Designing a minibinder against a bacterial TolB family protein

Target sequence: THGGTNLHWAANNKIIFLSYEDGWPHLYAVDASGGKPVLLTPGNYMAEHIQLSTDKNWLCFSANTGNDKLDIERRHIVRVAVDKPGIDIITPGNGIEFTPVITGDGTAIAYFSATTARPPVLAVTQLNSGSRKID

Starting binder: SEEEARILIEFLRSKLQEMKRIVEEFEEHARGMPGAKIIAKVMSEEIYRFRRRLRYAVRRYDIEELRELKREAEELYREYKEFIREFIERVS

Predicted structure:
């Protein structure tokens, strides 16, 4: 698959790349013709399992974006626009979410959802409504 | 098995060297293009981190990690070749 790892062609002639430059595996955008890269994902978390959306305007990934000590070890589903720094946490809360896949029409993200008391199940989150369905 | 581990390690070392060669050839071919320099740096850093994961897996005799690294290396190699081809087509 194209762009399933560290390097992606995005909309508006942008290249998105993963770099450890600021001490974390974070996403940057740079114009394909050159120039200064822009950090898209500032913060104390790792970005993993990166996928570019079908329309190439945003990426989703798995990150340990927790807001307390226990949650810093967990993974959550997150996205970022290619042209605007700052993340949108798709699956906030105390669960563990991993292995995201953007649906073919780009309207939803499928992923595995687990808790400390429940084994993983397949879940889907609709991006424009914010609702979550767990199968 | 010890034989499977040896085969996996030899494959991974060879594949990583091949990937390094492809990135070096790309960087020379596209010399002077700012976008090419960033691409080559990103690819080289990923190869370096992949080599670190390999060293760790070897030291721990982690067969499952070696199998995963093989799958990841094959995929990464294909993606790098495709990205380079597309970059040259778009920018040259």
């Amino acid at each position: 698959t194209h762009g399933g790892t560290n390097l992606h062609w995005a909309a508006n002639n942008k290249i998105i790349f993963l770099s450890y430059e600021d001490g974390w595996p974070h996403l940057y955008a740079v114009d394909a013709s050159g120039g200064k890269p822009v950090l898209l994902t500032p913060g104390n978390y790792m970005a993993e399992h990166i996928q570019l959306s079908t329309d190439k305007n945003w990426l989703c990934f798995s990150a340990n974006t927790g807001n307390d000590k226990l949650d810093i070890e967990r993974r959550h589903i997150v996205r970022v626009a290619v042209d605007k720094p700052g993340i949108d946490i798709i699956t906030p809360g105390n669960g563990i979410e991993f292995t995201p896949v953007i649906t073919g029409d780009g309207t939803a993200i499928a992923y595995f959802s687990a808790t400390t008391a429940r084994p993983p199940v397949l879940a889907v989150t609709q991006l424009n409504s914010g609702s979550r369905k767990i199968d | 098995s010890e034989e499977e581990a040896r085969i996996l390690i030899e494959f991974l070392r060879s594949k990583l060297q091949e990937m390094k060669r492809i990135v070096e050839e790309f960087e020379e071919h596209a010399r002077g293009m700012p976008g090419a320099k960033i691409i080559a740096k990103v690819m080289s850093e990923e190869i370096y981190r992949f080599r670190r994961r390999l060293r760790y897996a070897v030291r721990r005799y982690d067969i499952e990690e070696l199998r995963e690294l093989k799958r990841e290396a094959e995929e990464l190699y294909r993606e790098y070749k495709e990205f380079i081809r597309e970059f040259i087509e778009r920018v040259s």

All structures and binding effects described here come from computation rather than experiment.

1. The first mutant changes the binder's Ile39 to Arg, Glu86 to Ser and Arg90 to Tyr. Ile39, in helix 2, rests against target Ile15, while the other two, in helix 3, lie on target Trp9. The combination is predicted to weaken binding greatly, and no reliable pose emerges. A charge forced against greasy Ile15 is a plausible cause, though all three mutations are suspects.

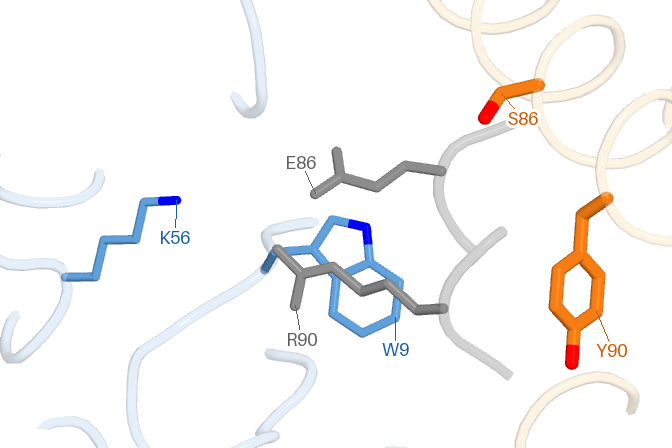
Arg90 to Tyr and Glu86 to Ser, overlaid on the earlier pose near target Trp9 and Lys56, with old side chains gray, new ones orange and target residues blue. These views use one predicted model apiece and draw its polar contacts as dashes; only those that persist from model to model count as bonds in the text.

2. Next come Ile39 to Val, Val42 to Ala and Val91 to Met. Ile39 touches target Ile15, Val42 contacts target Leu7 and Phe17, and Val91 has no steady partner. Together they are predicted to strengthen binding, making this the template for further mutations. Val39 keeps Ile15, Ala42 keeps Phe17, Met91 reaches target Ala32, and binder Glu45 gains a hydrogen bond to target Ser19. Smaller side chains may seat helix 2 better, or methionine's reach may matter.

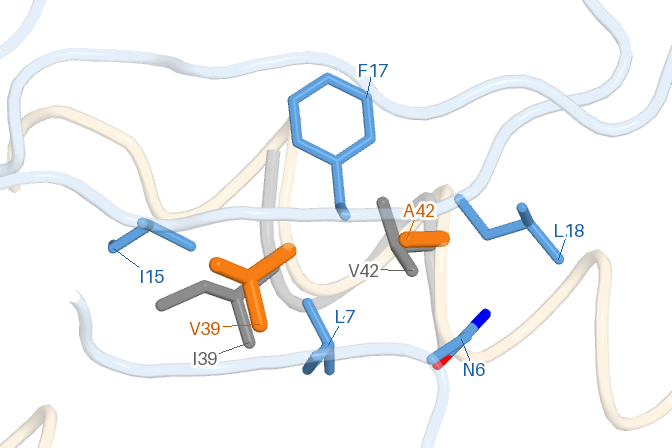
Val42 to Ala and Ile39 to Val, with target Leu7, Ile15 and Phe17.

3. Leu16 to Ile alters a helix 1 residue with no lasting target contact. Predicted binding is essentially unchanged, so the template stays. Ile16 also remains off the interface, and losing the Glu45 bond to target Ser19 has no evident cost.

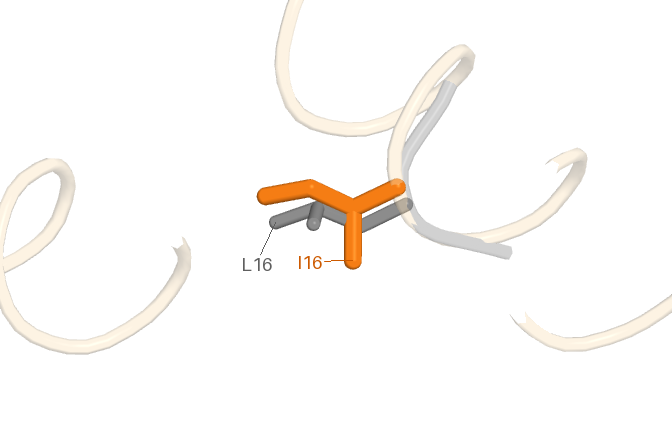
Leu16 to Ile, with no target residue near enough to show.

4. This mutant pairs Gly35 to Val, at a binder loop position without steady contacts, with Glu72 to Asp, in helix 3 against target His2. The pair is predicted to strengthen binding and is carried forward. Val35 lies on target Val30 and Ala32, Asp72 hydrogen-bonds to the backbone of target Thr1, and binder Glu79 bonds to target Thr5. New hydrophobic burial by valine is an appealing explanation, but is not tested alone.

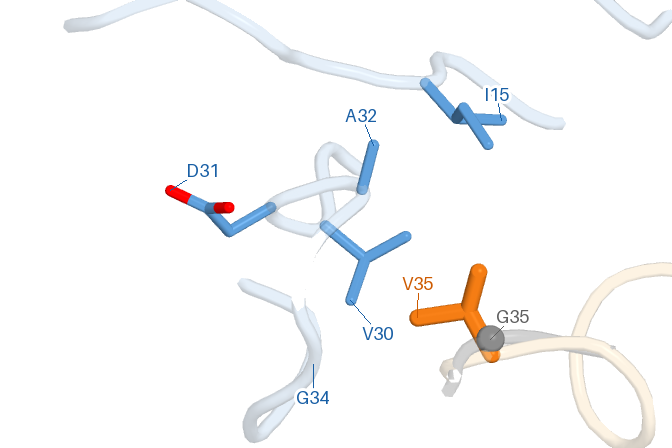
Gly35 to Val, with target Val30, Ala32 and Gly34.

5. Glu79 to Gln removes the charge from a helix 3 residue that touches and hydrogen-bonds to target Thr5. Binding is predicted to hold steady, and the template is retained. Gln79 keeps the contact without the bond, suggesting that neither bond nor charge contributes much.

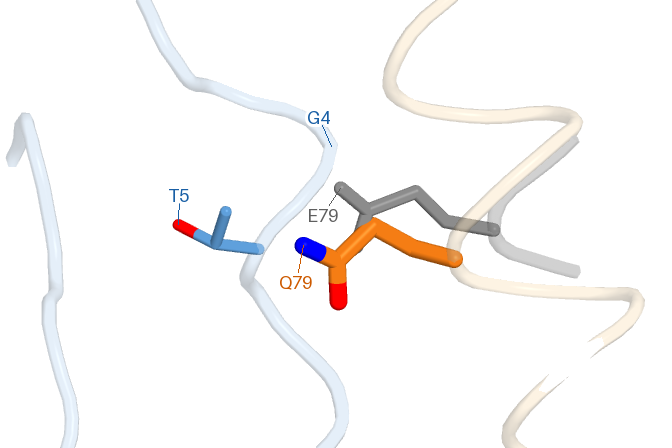
Glu79 to Gln, beside target Gly4 and Thr5.

6. In helix 2, Met43 to Arg replaces a side chain lying against target Leu7. The mutation is predicted to weaken binding and is dropped. Arg43 still reaches Leu7, but binder Phe83 loses target His8 and binder Phe87 loses target Ile15. A charged group probably suits this nonpolar patch poorly and unsettles the neighboring packing.

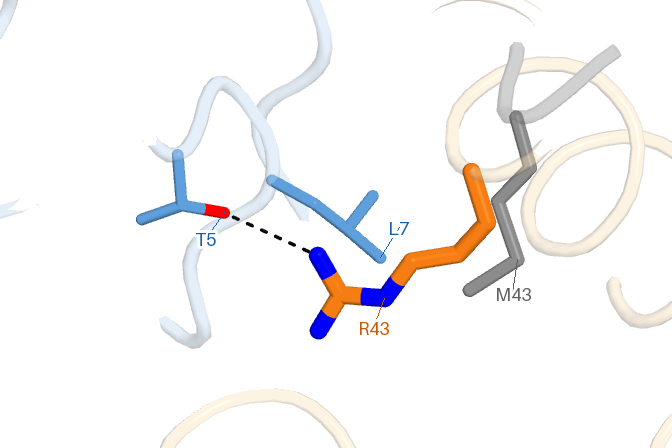
Met43 to Arg, near target Thr5 and Leu7.

7. Tyr80 to Leu removes a helix 3 hydroxyl that hydrogen-bonds to target Asn6. Here the change is predicted to strengthen binding, and it joins the template. Leu80 only grazes target Thr5 and Leu7, but binder Glu46 now bonds to Thr5 as Glu79 lets go, and Glu45 settles against target Ser19. The benefit seems indirect: removing the bulky ring may let helix 2 fit more closely.

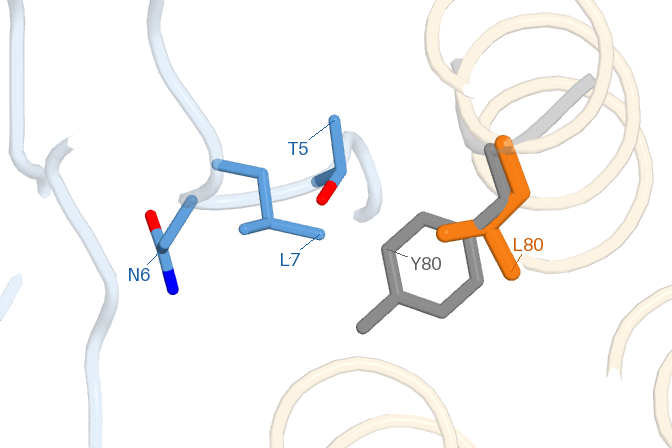
Tyr80 to Leu, with target Thr5, Asn6 and Leu7.

8. Helix 2 takes Val39 to Asp, Glu45 to Ser and Arg53 to Leu. Val39 contacts target Leu7 and Ile15, Glu45 hydrogen-bonds to target Ser19 and the Tyr20 backbone, and Arg53 brushes target Thr1. This mutant is predicted to weaken binding severely and is discarded. No dependable pose is found. As in the first mutant, position 39 is charged, which hints at the cause without isolating it.

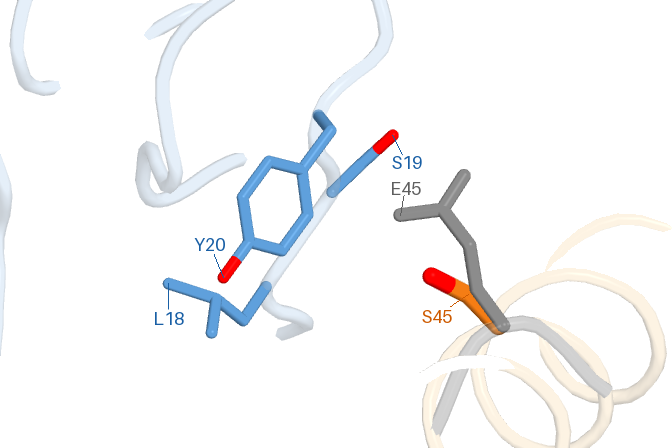
Glu45 to Ser, overlaid on the earlier pose near target Leu18, Ser19 and Tyr20.

9. Arg49 to Val shortens a helix 2 side chain resting on target Tyr20. The prediction shows no real change in binding, and arginine stays. Valine still meets the ring, so nonpolar contact apparently serves without a positive charge.

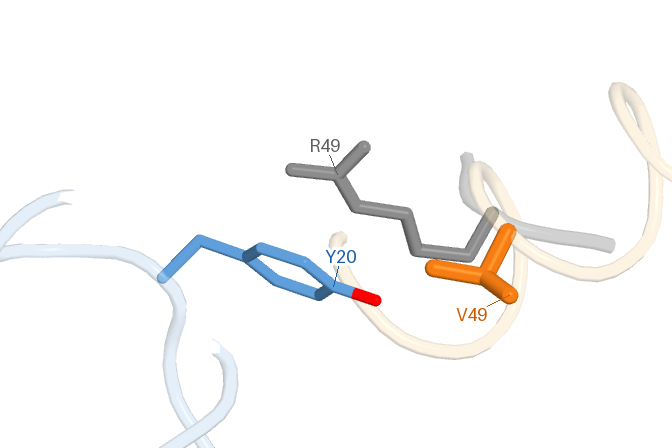
Arg49 to Val, beside target Tyr20.

10. Leu76 to Gln puts an amide where helix 3 touches target Thr5. Binding is predicted to be much the same, leaving the template in place. Gln76 shifts to target Gly4 while binder Leu80 picks up Thr5, which may compensate.

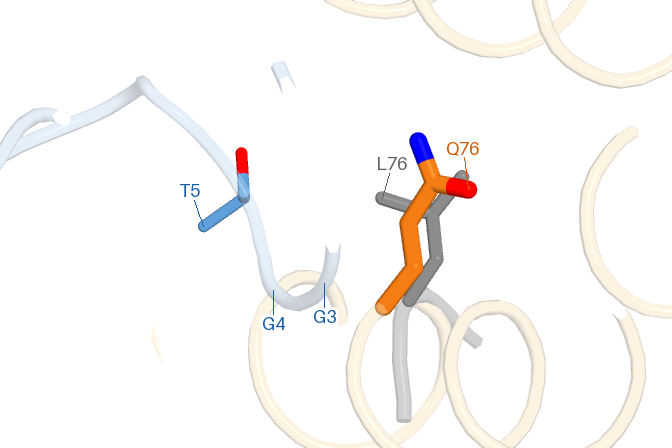
Leu76 to Gln, with target Gly3, Gly4 and Thr5.

11. Phe50 to Met accompanies Glu86 to Asp. Phe50, in helix 2, makes no steady target contact, and Glu86 leans on target Trp9. The pair has little predicted effect on binding and is not kept. Met50 finds no partner and Asp86 still reaches Trp9, so the shorter acid seems adequate.

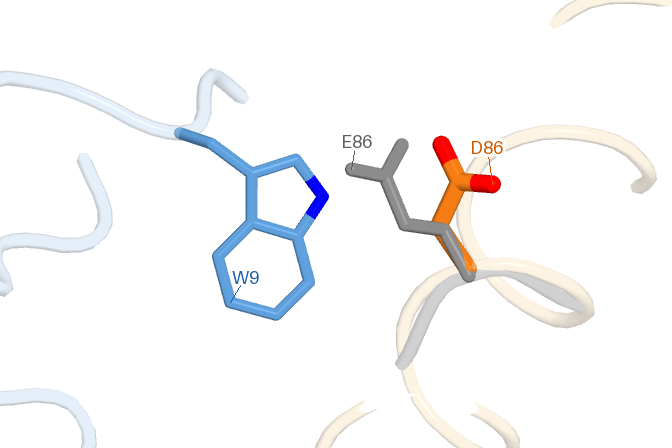
Glu86 to Asp, beside target Trp9.

12. Ile38 to Val trims a helix 2 residue wedged against target Phe17 and Pro37. The mutation is predicted to be neutral for binding, and the template stands. Valine preserves both contacts, suggesting the extra carbon is dispensable.

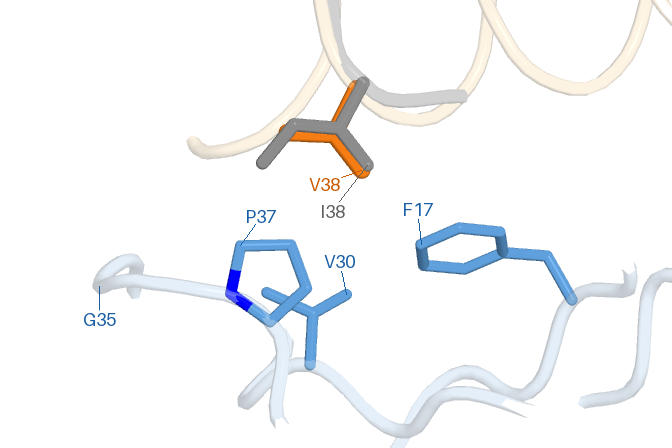
Ile38 to Val, with target Phe17, Val30 and Pro37.

13. Glu45 to Ile gives up the hydrogen bonds to target Ser19 and the Tyr20 backbone. Predicted binding hardly moves, and glutamate is retained. Ile45 lies against both residues, while binder Glu46 switches its side-chain bond from target Thr5 to Asn6. Nonpolar contact can apparently replace the polar bonds here.

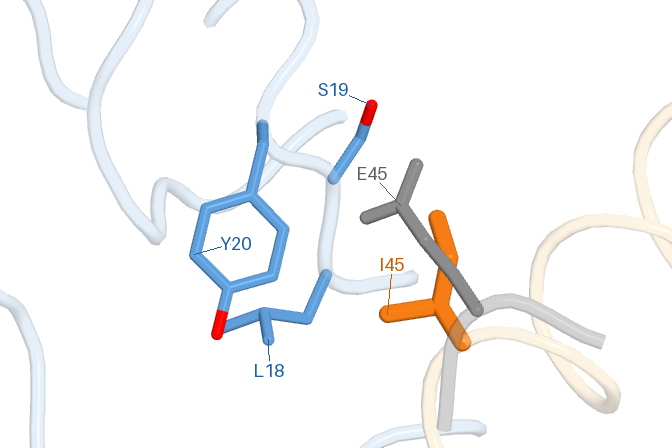
Glu45 to Ile, with target Leu18, Ser19 and Tyr20.

14. In the binder's loop, Pro34 to Leu replaces a ring touching target Ser33. No appreciable change in binding is predicted, so proline remains. Leu34 only skims target Gly35, and binder Val35 loses target Val30, so this edge seems forgiving.

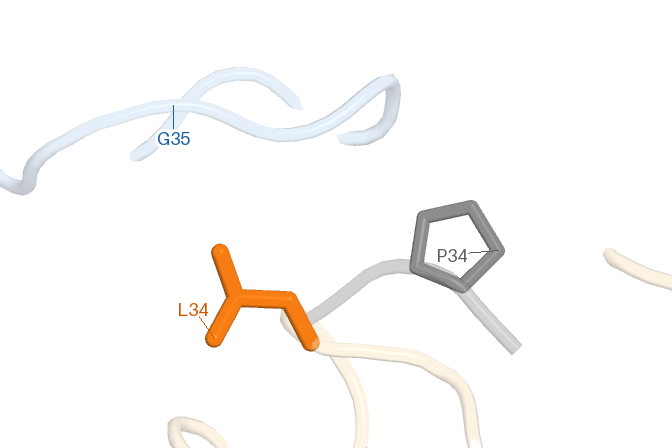
Pro34 to Leu near target Gly35, with the old binder overlaid on the new pose.

15. Val39 to Ala and Ala42 to Gly shrink the residues covering target Leu7, Ile15 and Phe17. Together they are predicted to weaken binding sharply, and are set aside. Both new residues merely graze Leu7, and binder Glu45 loses its hydrogen bonds. The hydrophobic center is probably underfilled, and glycine may also destabilize helix 2.

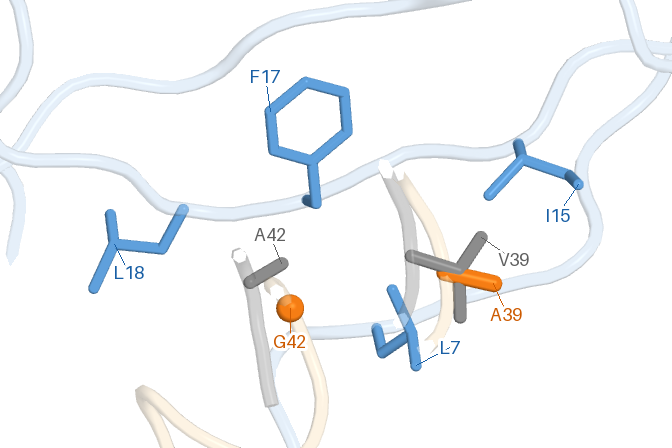
Val39 to Ala and Ala42 to Gly, with target Leu7, Ile15 and Phe17.

16. Two helix 3 acids change: Asp72 to Ser and Glu79 to Ser. Asp72 now touches target Gly3, while Glu79 contacts target Gly4 and Thr5 and bonds to the Thr5 backbone. Binding is predicted to stay level, and the template is unchanged. Ser72 loses contact but Ser79 reproduces the glutamate's interactions, so neither charge looks essential.

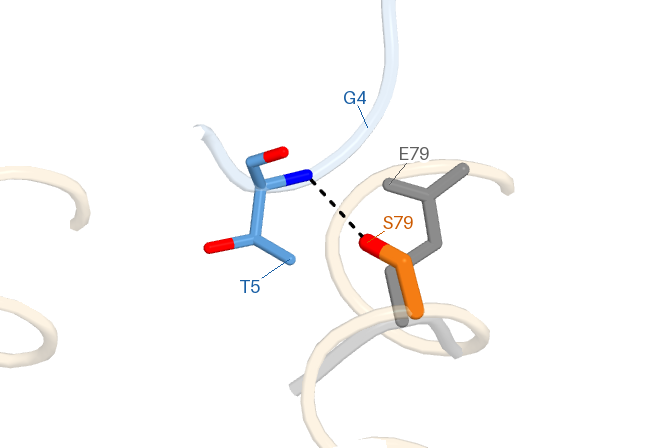
Glu79 to Ser, beside target Gly4 and Thr5.

17. Helix 3 receives Glu68 to Tyr and Glu79 to Phe. Glu68 has no steady partner, whereas Glu79 holds target Gly4 and Thr5. The mutations are predicted to weaken binding and are not adopted. Tyr68 stays clear of the target, Phe79 lies on target Thr5 and Leu7 without the backbone bond, and binder Val39 and Ala42 lose Leu7 and Phe17 respectively. The ring may crowd helix 2, although Tyr68 cannot be excluded.

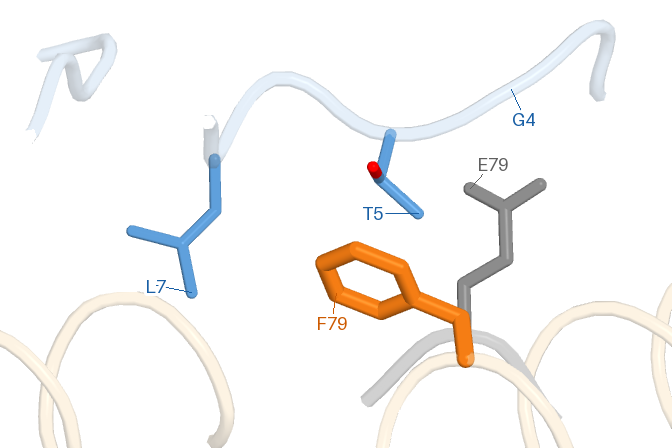
Glu79 to Phe, with target Gly4, Thr5 and Leu7.

The best design is mutant 7, carrying Gly35 to Val, Ile39 to Val, Val42 to Ala, Glu72 to Asp, Tyr80 to Leu and Val91 to Met. It has a confidently modelled interface and is predicted to bind far more strongly than the starting binder.

Final sequence: SEEEARILIEFLRSKLQEMKRIVEEFEEHARGMPVAKIVAKAMSEEIYRFRRRLRYAVRRYDIEELRELKRDAEELYRELKEFIREFIERMS

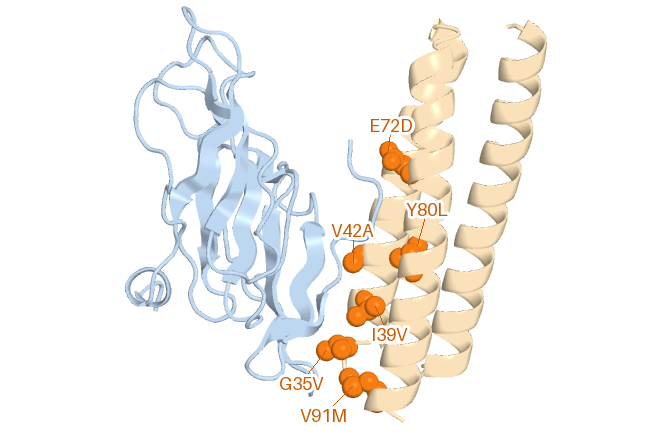
The final complex, with the target pale blue, the binder pale orange and the mutated side chains as orange spheres.

The predictions favor a closely fitted hydrophobic center over target Leu7, Ile15 and Phe17. On the binder, that means Ile or Val at 38, Val39, Ala42 and Met43, with Phe83 and Phe87 covering target Trp9. Val35 and Met91 extend the nonpolar surface toward target Ala32, though each arrived with other mutations. Position 80 does better with leucine than tyrosine, even at the cost of a hydrogen bond.

The rim is more permissive: binder positions 45 and 49 accept charged or aliphatic side chains, 76 takes Leu or Gln, and 79 takes Glu, Gln or Ser. The predictions argue against arginine at 43 and against shrinking 39 and 42 together to Ala and Gly. On evidence from combined mutations only, they also discourage a charge at 39 and an aromatic ring at 79.